# Side-chain swaps in a nanobody against a phytocyanin domain

The starting design is a 125-residue nanobody modelled against a phytocyanin domain-containing protein from Oryzinae. All structures here are computed, so every effect on binding is a prediction rather than a measurement.

Target sequence: MGVMGWPNYKPFRAGDVLLFKYKAGQHNVVVMRDPVAYSLCRQFPPNATTYSSGDDRVTLAHGMTFFLCNVSDHCTNGMMMVVTAS

Starting nanobody: QVQLQESGGGLVQAGGSLRLSCAASGHTFSLKVMGWFRQAPGKEREFVGAIWLSDGSTSYADSVKDRFTISRDNAKNTVYLEMNNLKPEDTAVYYCAATENEIIVLRGGGYFDYWGQGTQVTVSS

Backbone model:
């Protein structure tokens, strides 16, 4: 996960599926709807979903979805992103 | 700035095999992922599979997982889709696509930066 900020000329829609491919054990994908928890990198709401398979497929809901890696210091080093789907 | 050219499509009987090629040219050093999508008449374009150019790892749609294989040559300018045990429902126009992003969008397909013209694959029963 090295991409922050996607091109906006092709906006996401609810139902789009993102594929996160990485070596299992080196990263994970934490998915949440809370911008405050996302900005803190460390404290996730109980309903945040964590994927760790290395081939994670996440369907976008309407609105903002926040993604981060909580392995080591990866989130504080910028391994995080926000996606808005209409 | 990047051009993609598919080849290898055609007519094949069910149970048969076919190998598609996608040659990339132009400013290819920035590419991170190359992949394949397909579109049958009257259906939305769907993800088939992709290869990450940094390490050669692959991912596939569930419908083709045990039958299709993506590979690349040593120069990394050409990727292949080897299709085995073909079924009539595999009939579609197959598109090669490429992107500079490491995270890809499966449904919708809209975030691949470059697309080929497509090659027809027809599987007869």
């Amino acid at each position: 996960m090295g991409v922050m900020g996607w091109p906006n000329y092709k906006p996401f829609r609810a139902g789009d599926v993102l594929l996160f491919k990485y070596k299992a054990g080196q990263h994970n994908v934490v998915v949440m709807r809370d911008p405050v928890a996302y900005s803190l990198c460390r404290q996730f709401p109980p309903n945040a979903t964590t994927y760790s398979s290395g081939d994670d497929r996440v369907t976008l809901a309407h609105g903002m979805t926040f993604f981060l890696c909580n392995v080591s210091d990866h989130c504080t080093n910028g391994m995080m992103m926000v996606v808005t789907a209409s | 700035q990047v051009q993609l050219q598919e080849s290898g499509g055609g007519l094949v009987q069910a149970g048969g095999s076919l190998r598609l090629s996608c040659a990339a040219s132009g400013h290819t050093f920035s590419l991170k992922v190359m992949g394949w999508f397909r579109q049958a008449p009257g259906k939305e374009r769907e993800f088939v599979g992709a290869i990450w150019l940094s390490d050669g790892s692959t991912s596939y749609a569930d419908s083709v997982k045990d039958r299709f294989t993506i590979s690349r040559d040593n120069a990394k300018n050409t990727v292949y889709l080897e299709m085995n045990n073909l079924k009539p429902e595999d009939t579609a126009v197959y598109y090669c696509a490429a992107t500079e992003n490491e995270i890809i969008v499966l449904r919708g397909g809209g975030y691949f930066d470059y697309w080929g013209q497509g090659t027809q694959v027809t599987v007869s029963s």

Numbering runs sequentially along each chain, without an antibody scheme. Residues belong to the nanobody unless marked as the target's.

CDR3 lies along a target strand, with Ile104 and Leu106 pairing backbone to backbone with target Leu19 and Val17. Ile103, Val105 and Tyr111 gather around target Trp6. In CDR2, Trp52 rests on target Leu19 and Lys21, while Ser59 hydrogen-bonds to target Asp55 and Arg57.

Each design is compared with the parent sequence, meaning the best so far.

## p.Ser57Leu and p.Thr58Ser

In CDR2, Ser57 only grazes target Lys21, to which Thr58 makes a backbone hydrogen bond. Basically, these swaps push predicted binding upward, and both are carried forward.

Leu57 lies against target Lys21, Tyr22 and Lys23, and Ser58 keeps the backbone bond. Lysines have long hydrocarbon stems that leucine can cover, a plausible source of the gain, though neither swap is tested alone.

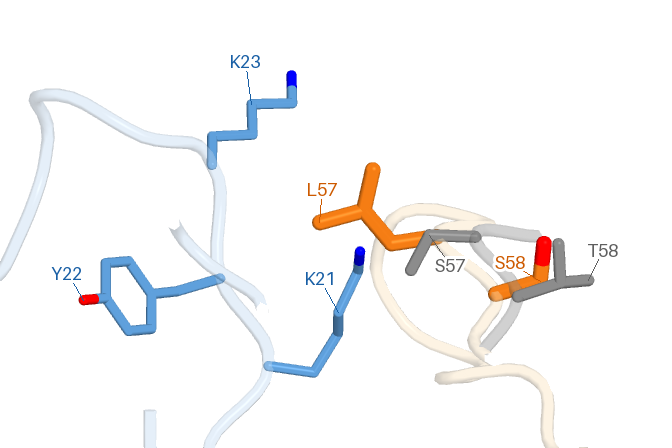
p.Ser57Leu and p.Thr58Ser beside target Lys21, Tyr22 and Lys23, with old side chains gray, new ones orange and target residues blue. Dashes in these pictures mark polar contacts in a single prediction; the text goes by what most predictions agree on, which may be fewer bonds.

## p.Leu57Tyr

Leu57 covers target Lys21, Tyr22 and Lys23. With tyrosine there, predicted affinity worsens sharply, and the parent sequence stays.

The model finds no reliable placement for this design. The long, rigid ring may not fit where leucine does.

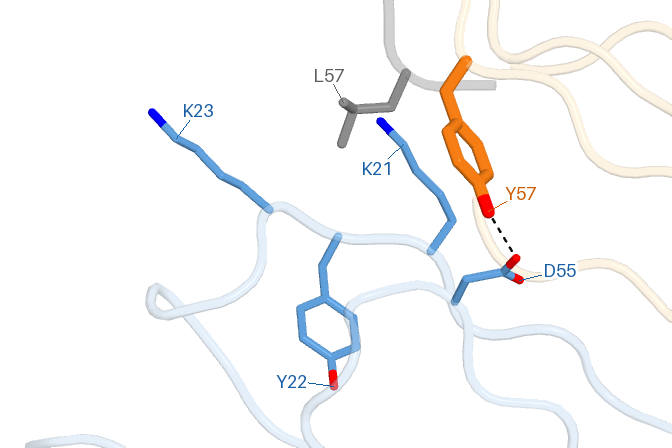
p.Leu57Tyr near target Lys21, Tyr22, Lys23 and Asp55.

## p.Leu57Ser and p.Asn101Pro

Leu57 spans target Lys21 to Lys23, and Asn101 in CDR3 touches target Trp6 and Pro7. Once these swaps are introduced, the nanobody is predicted to bind more weakly, so neither is kept.

Pro101 retains those neighbours, but Ser57 hardly reaches target Lys21. Lost packing is the likely cost, although proline's stiff backbone could contribute.

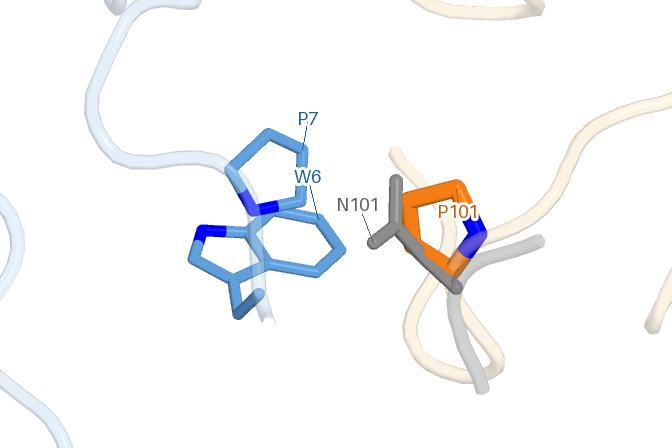
p.Asn101Pro beside target Trp6 and Pro7.

## p.Leu57Ser and p.Ser59Thr

Leu57 sits on target Lys21 to Lys23, while Ser59 bonds to target Asp55 and Arg57. The prediction here reads: probably a worse binder. Both swaps are dropped.

Thr59 keeps its hydrogen bonds and adds contact with target Leu19, and Tyr111 gains a bond to target Phe12's backbone. However, Ser57 again gives up the packing, and Ser58 loses its bond to target Lys21. Those losses seem to outweigh the gains.

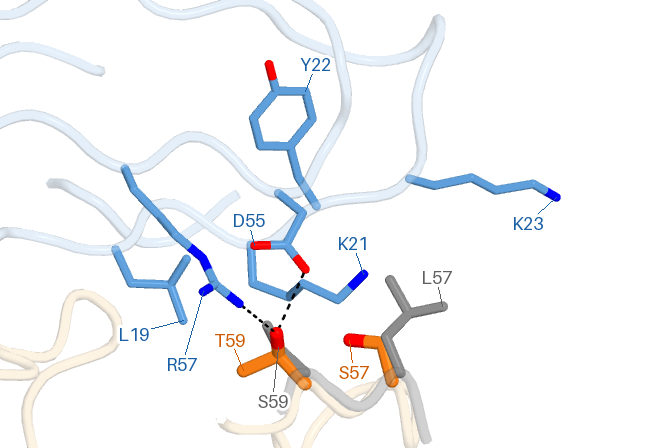
p.Ser59Thr and p.Leu57Ser among target Leu19, Lys21, Tyr22, Lys23, Asp55 and Arg57.

## p.Leu106Val and p.Gly109Arg

In CDR3, Leu106 pairs with target Val17 and touches target Leu19 and Arg57; Gly109 has no lasting contact. Together, the swaps push computed binding upward and enter the parent sequence.

Val106 keeps the pairing but no longer reaches target Arg57. Arg109 sits near the like-charged target Arg13, and Arg107 trades a salt bridge with target Asp16 for packing on target Val17. These contacts do not explain the gain. Valine's preference for strands might help.

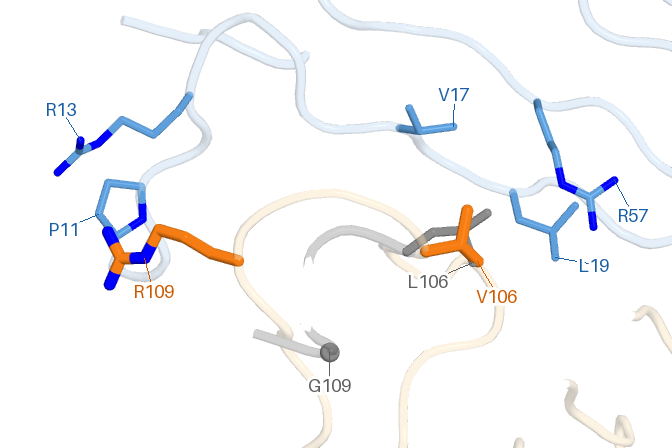
p.Leu106Val and p.Gly109Arg with target Pro11, Arg13, Val17, Leu19 and Arg57.

## p.Arg107His and p.Arg109Ala

Arg107 packs against target Val17 and pairs with its backbone, while Arg109 neighbours target Arg13. Predicted affinity is roughly maintained, and the parent sequence stands.

His107 keeps the packing without the backbone bond, and Ala109 makes no steady contact. Either neither arginine matters much, or relief from charge repulsion offsets the lost bond.

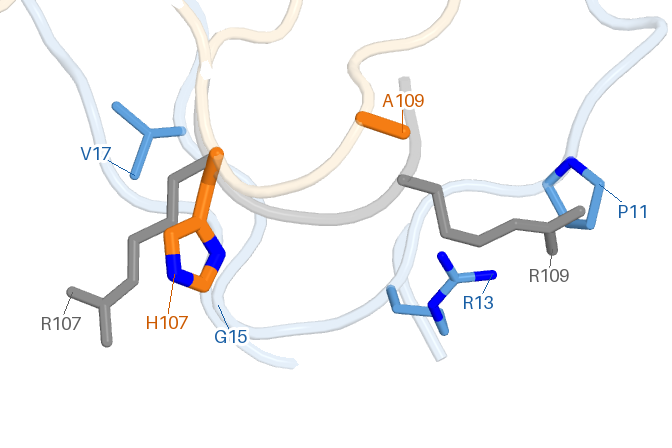
p.Arg107His and p.Arg109Ala near target Pro11, Arg13, Gly15 and Val17.

## p.Leu57Arg and p.Ile103Phe

Leu57 rests on target Lys21 to Lys23, and Ile103 in CDR3 nestles among target Val3, Trp6, Phe20 and Met81. With both replaced, the nanobody becomes a much weaker binder in the model, and the pair is discarded.

No dependable pose emerges. Arginine brings positive charge toward the target's lysines, and phenylalanine may overfill the hydrophobic pocket; either could be responsible.

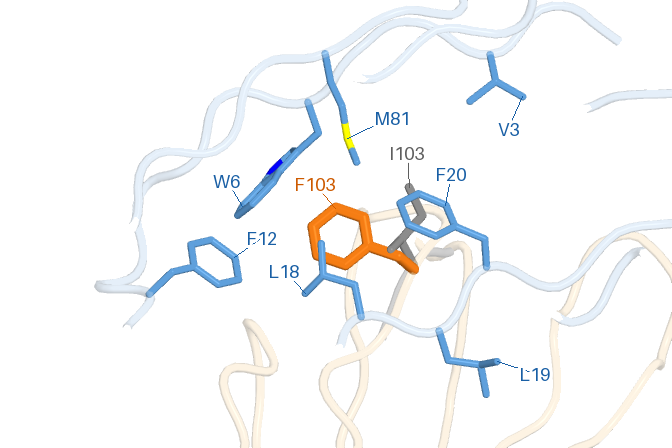
p.Ile103Phe among target Val3, Trp6, Phe12, Leu18, Leu19, Phe20 and Met81.

## p.Arg109Tyr and p.Tyr111Arg

Arg109 lies near target Arg13. Tyr111, also in CDR3, packs on target Lys10 and Phe12 and hydrogen-bonds to target Lys10, Pro11 and Asp16. The computed verdict is probably a neutral change, so the parent sequence is retained.

Tyr109 leans on target Arg13 and makes a backbone bond to target Asp16. Arg111 packs along target Lys10 to Phe12 and bonds to that loop's backbone. The new contacts appear to replace the old about evenly.

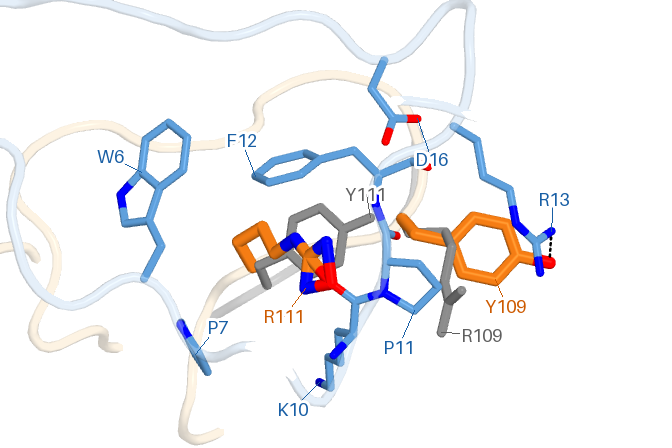
p.Tyr111Arg and p.Arg109Tyr with target Trp6, Pro7, Lys10, Pro11, Phe12, Arg13 and Asp16.

## p.Asp113Trp

Asp113, near the end of CDR3, forms a salt bridge with target Lys10. Basically, tryptophan pushes predicted binding upward, and it joins the parent sequence.

Trp113 itself has no persistent target contact. Instead, Phe112 settles onto target Lys10 and Phe12, while Val105 and Tyr111 leave target Phe12 and Val105 also leaves target Asp16. The benefit is probably indirect, through a rearranged loop. Exposed salt bridges often contribute little because water competes for both charges.

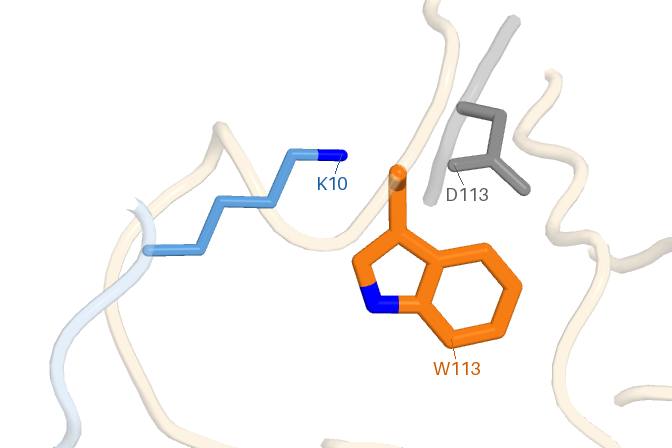
p.Asp113Trp with target Lys10.

## p.Ser59Tyr and p.Tyr111Arg

Ser59 bonds to target Asp55 and Arg57, and Tyr111 packs and bonds at target Lys10 and Pro11. Modelled affinity falls steeply, and neither swap is kept.

The design has no convincing placement. Arg111 was tolerated earlier, albeit in another background, so suspicion falls on Tyr59, whose ring may crowd a small polar site.

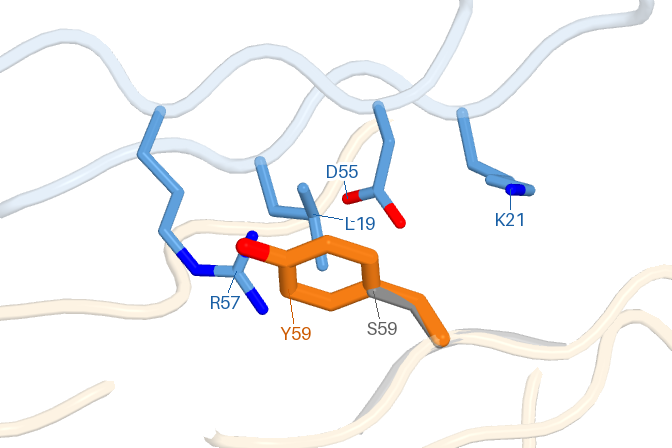
p.Ser59Tyr laid onto the earlier design's pose, near target Leu19, Lys21, Asp55 and Arg57.

## p.Leu57Tyr and p.Glu100Asp

Leu57 now touches target Lys21 and Tyr22; Glu100 in CDR3 has no regular partner. Once these swaps are made, the nanobody is expected to bind far more weakly, and the parent sequence holds.

The pose changes, with Tyr57 on target Lys23 and Asp100 brushing target Val3. Tyr57 was already very costly alone, making it the likelier cause.

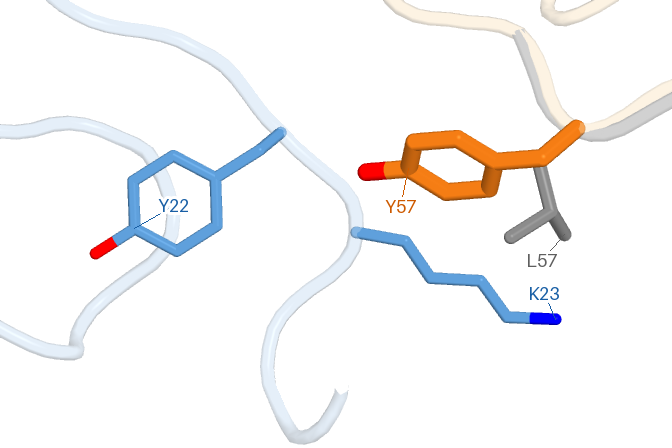
p.Leu57Tyr near target Tyr22 and Lys23, with the old binder laid onto the new pose.

## p.Leu57Val and p.Phe112Gln

Leu57 contacts target Lys21 and Tyr22, and Phe112 in CDR3 covers target Lys10 and Phe12. The model's reading is probably a much worse binder, so both swaps are set aside.

In a different pose, Val57 meets target Lys23 and Gln112 meets target Pro7. Valine has less reach and glutamine lacks an aromatic face, so both patches may suffer.

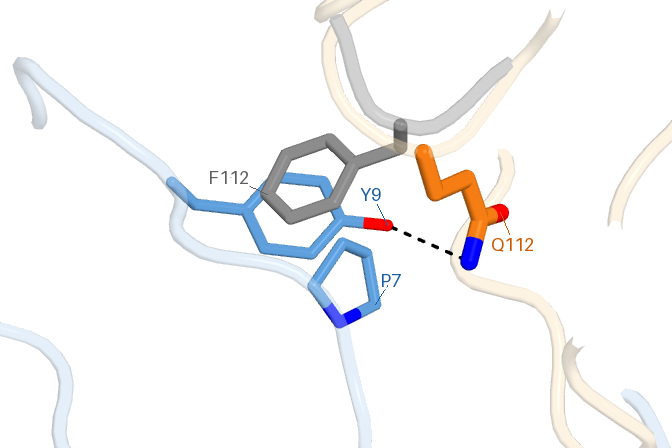
p.Phe112Gln near target Pro7 and Tyr9, with the old binder laid onto the new pose.

## p.Ile103Leu and p.Val106Phe

Ile103 sits among target Met4, Trp6, Leu18, Phe20 and Met81. Val106 pairs with target Val17 and touches target Leu19. These swaps push predicted binding far downward and are not adopted.

The model cannot settle on a pose. Leucine branches differently from isoleucine, and phenylalanine may be too bulky for the strand pairing, but their effects cannot be separated.

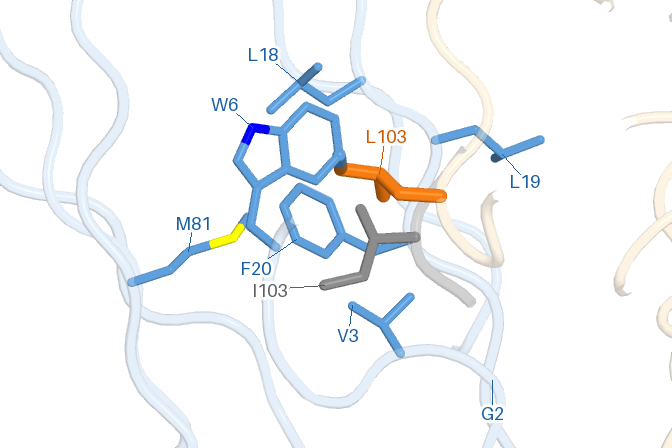
p.Ile103Leu among target Gly2, Val3, Trp6, Leu18, Leu19, Phe20 and Met81.

## p.Ile103Lys and p.Phe112Tyr

Ile103 occupies the pocket by target Trp6, and Phe112 lies on target Lys10 and Phe12. Predicted affinity worsens greatly, leaving the parent sequence unchanged.

No trustworthy complex results. Burying lysine's charge among hydrophobic residues is the more obvious penalty, though tyrosine's added hydroxyl could also interfere.

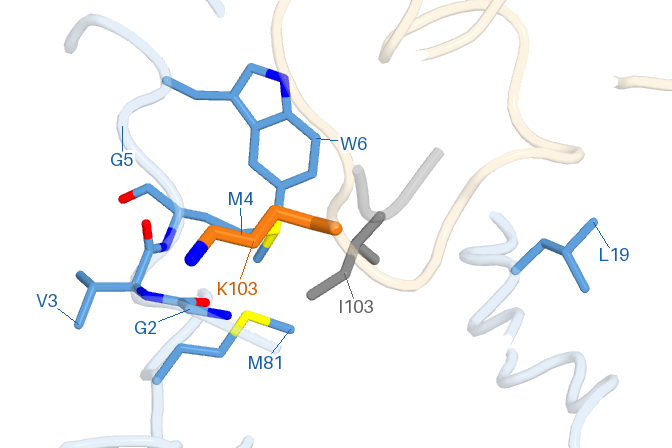
p.Ile103Lys laid onto the earlier design's pose, near target Gly2, Val3, Met4, Gly5, Trp6, Leu19 and Met81.

## p.Asn101Ile and p.Val106Trp

Asn101 touches target Trp6, while Val106 lies over target Val17 and Leu19. With these swaps, the nanobody becomes a far weaker binder by prediction, and neither carries forward.

The placement is again uncertain. Like phenylalanine, tryptophan may be too large at 106, although Ile101 could share the blame.

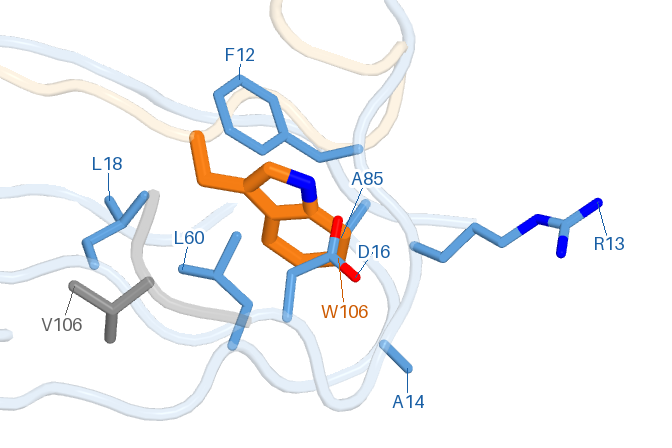
p.Val106Trp laid onto the earlier design's pose, with target Phe12, Arg13, Ala14, Asp16, Leu18, Leu60 and Ala85.

## p.Phe112Trp

Phe112 packs against target Lys10 and Phe12. The prediction for tryptophan: probably a worse binder. Phenylalanine stays.

Trp112 holds no stable contact with the target, suggesting that the larger ring cannot take the same seat.

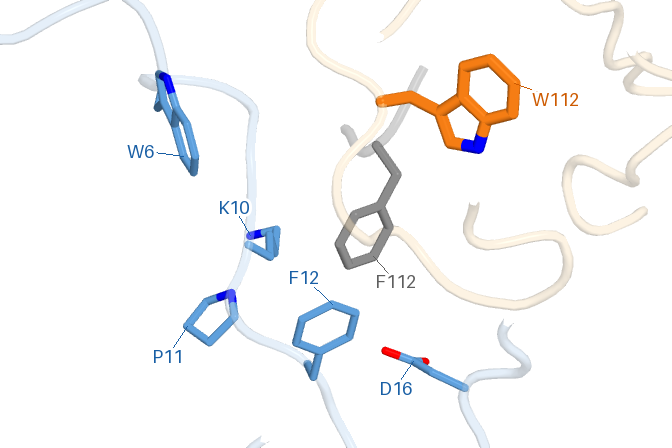
p.Phe112Trp near target Trp6, Lys10, Pro11, Phe12 and Asp16.

## p.Leu57Arg and p.Arg109Gly

Leu57 lies on target Lys21 and Tyr22, and Arg109 now packs against target Arg13 despite their like charges. The swaps drive computed binding steeply downward and are dropped.

The nanobody's Arg57 touches target Lys23 instead, Gly109 just skims target Asp16, and Ile103 loses target Leu18. Since designs with alanine or tyrosine at 109 held level, arginine beside the target's lysines is the stronger suspect.

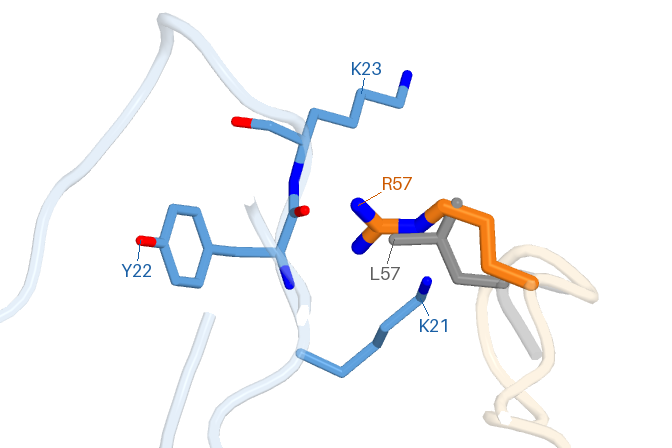
p.Leu57Arg beside target Lys21, Tyr22 and Lys23.

## The best design and what the target wants

The best design carries p.Ser57Leu, p.Thr58Ser, p.Leu106Val, p.Gly109Arg and p.Asp113Trp. It is predicted to bind far better than the start, with a confidently modelled interface.

Final sequence: QVQLQESGGGLVQAGGSLRLSCAASGHTFSLKVMGWFRQAPGKEREFVGAIWLSDGLSSYADSVKDRFTISRDNAKNTVYLEMNNLKPEDTAVYYCAATENEIIVVRGRGYFWYWGQGTQVTVSS

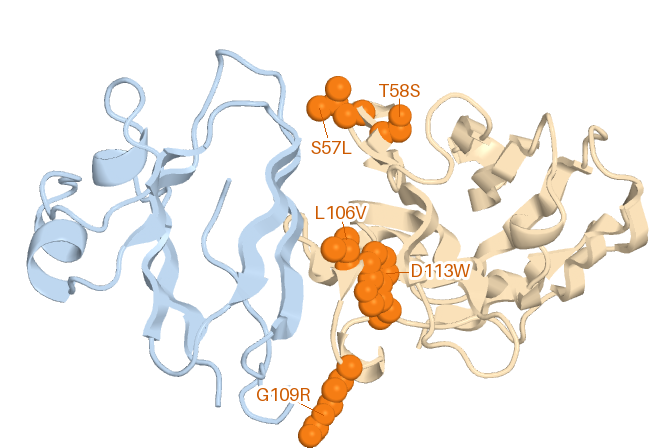
The whole final complex, with the target pale blue, the binder pale orange and side chains that differ from the start as orange spheres.

The predictions favor a CDR3 that pairs with target Val17 and Leu19 through Ile104, Val106 and Arg107, while Ile103 fills the hydrophobic pocket around target Trp6. They favor phenylalanine at 112, against target Lys10 and Phe12, and tryptophan over aspartate at 113. Side chains at 107, 109 and 111 seem more negotiable.

In CDR2, they favor leucine at 57, over target Lys21 and Tyr22, and a small hydroxyl side chain at 59 for target Asp55 and Arg57.

They disfavor tyrosine at 57 and tryptophan at 112, each tested alone. Paired swaps also caution against arginine or shorter residues at 57, aromatic rings at 59 or 106, and replacing Ile103. In these models, the target wants closely fitting side chains, and extra bulk at the interface tends to cost binding.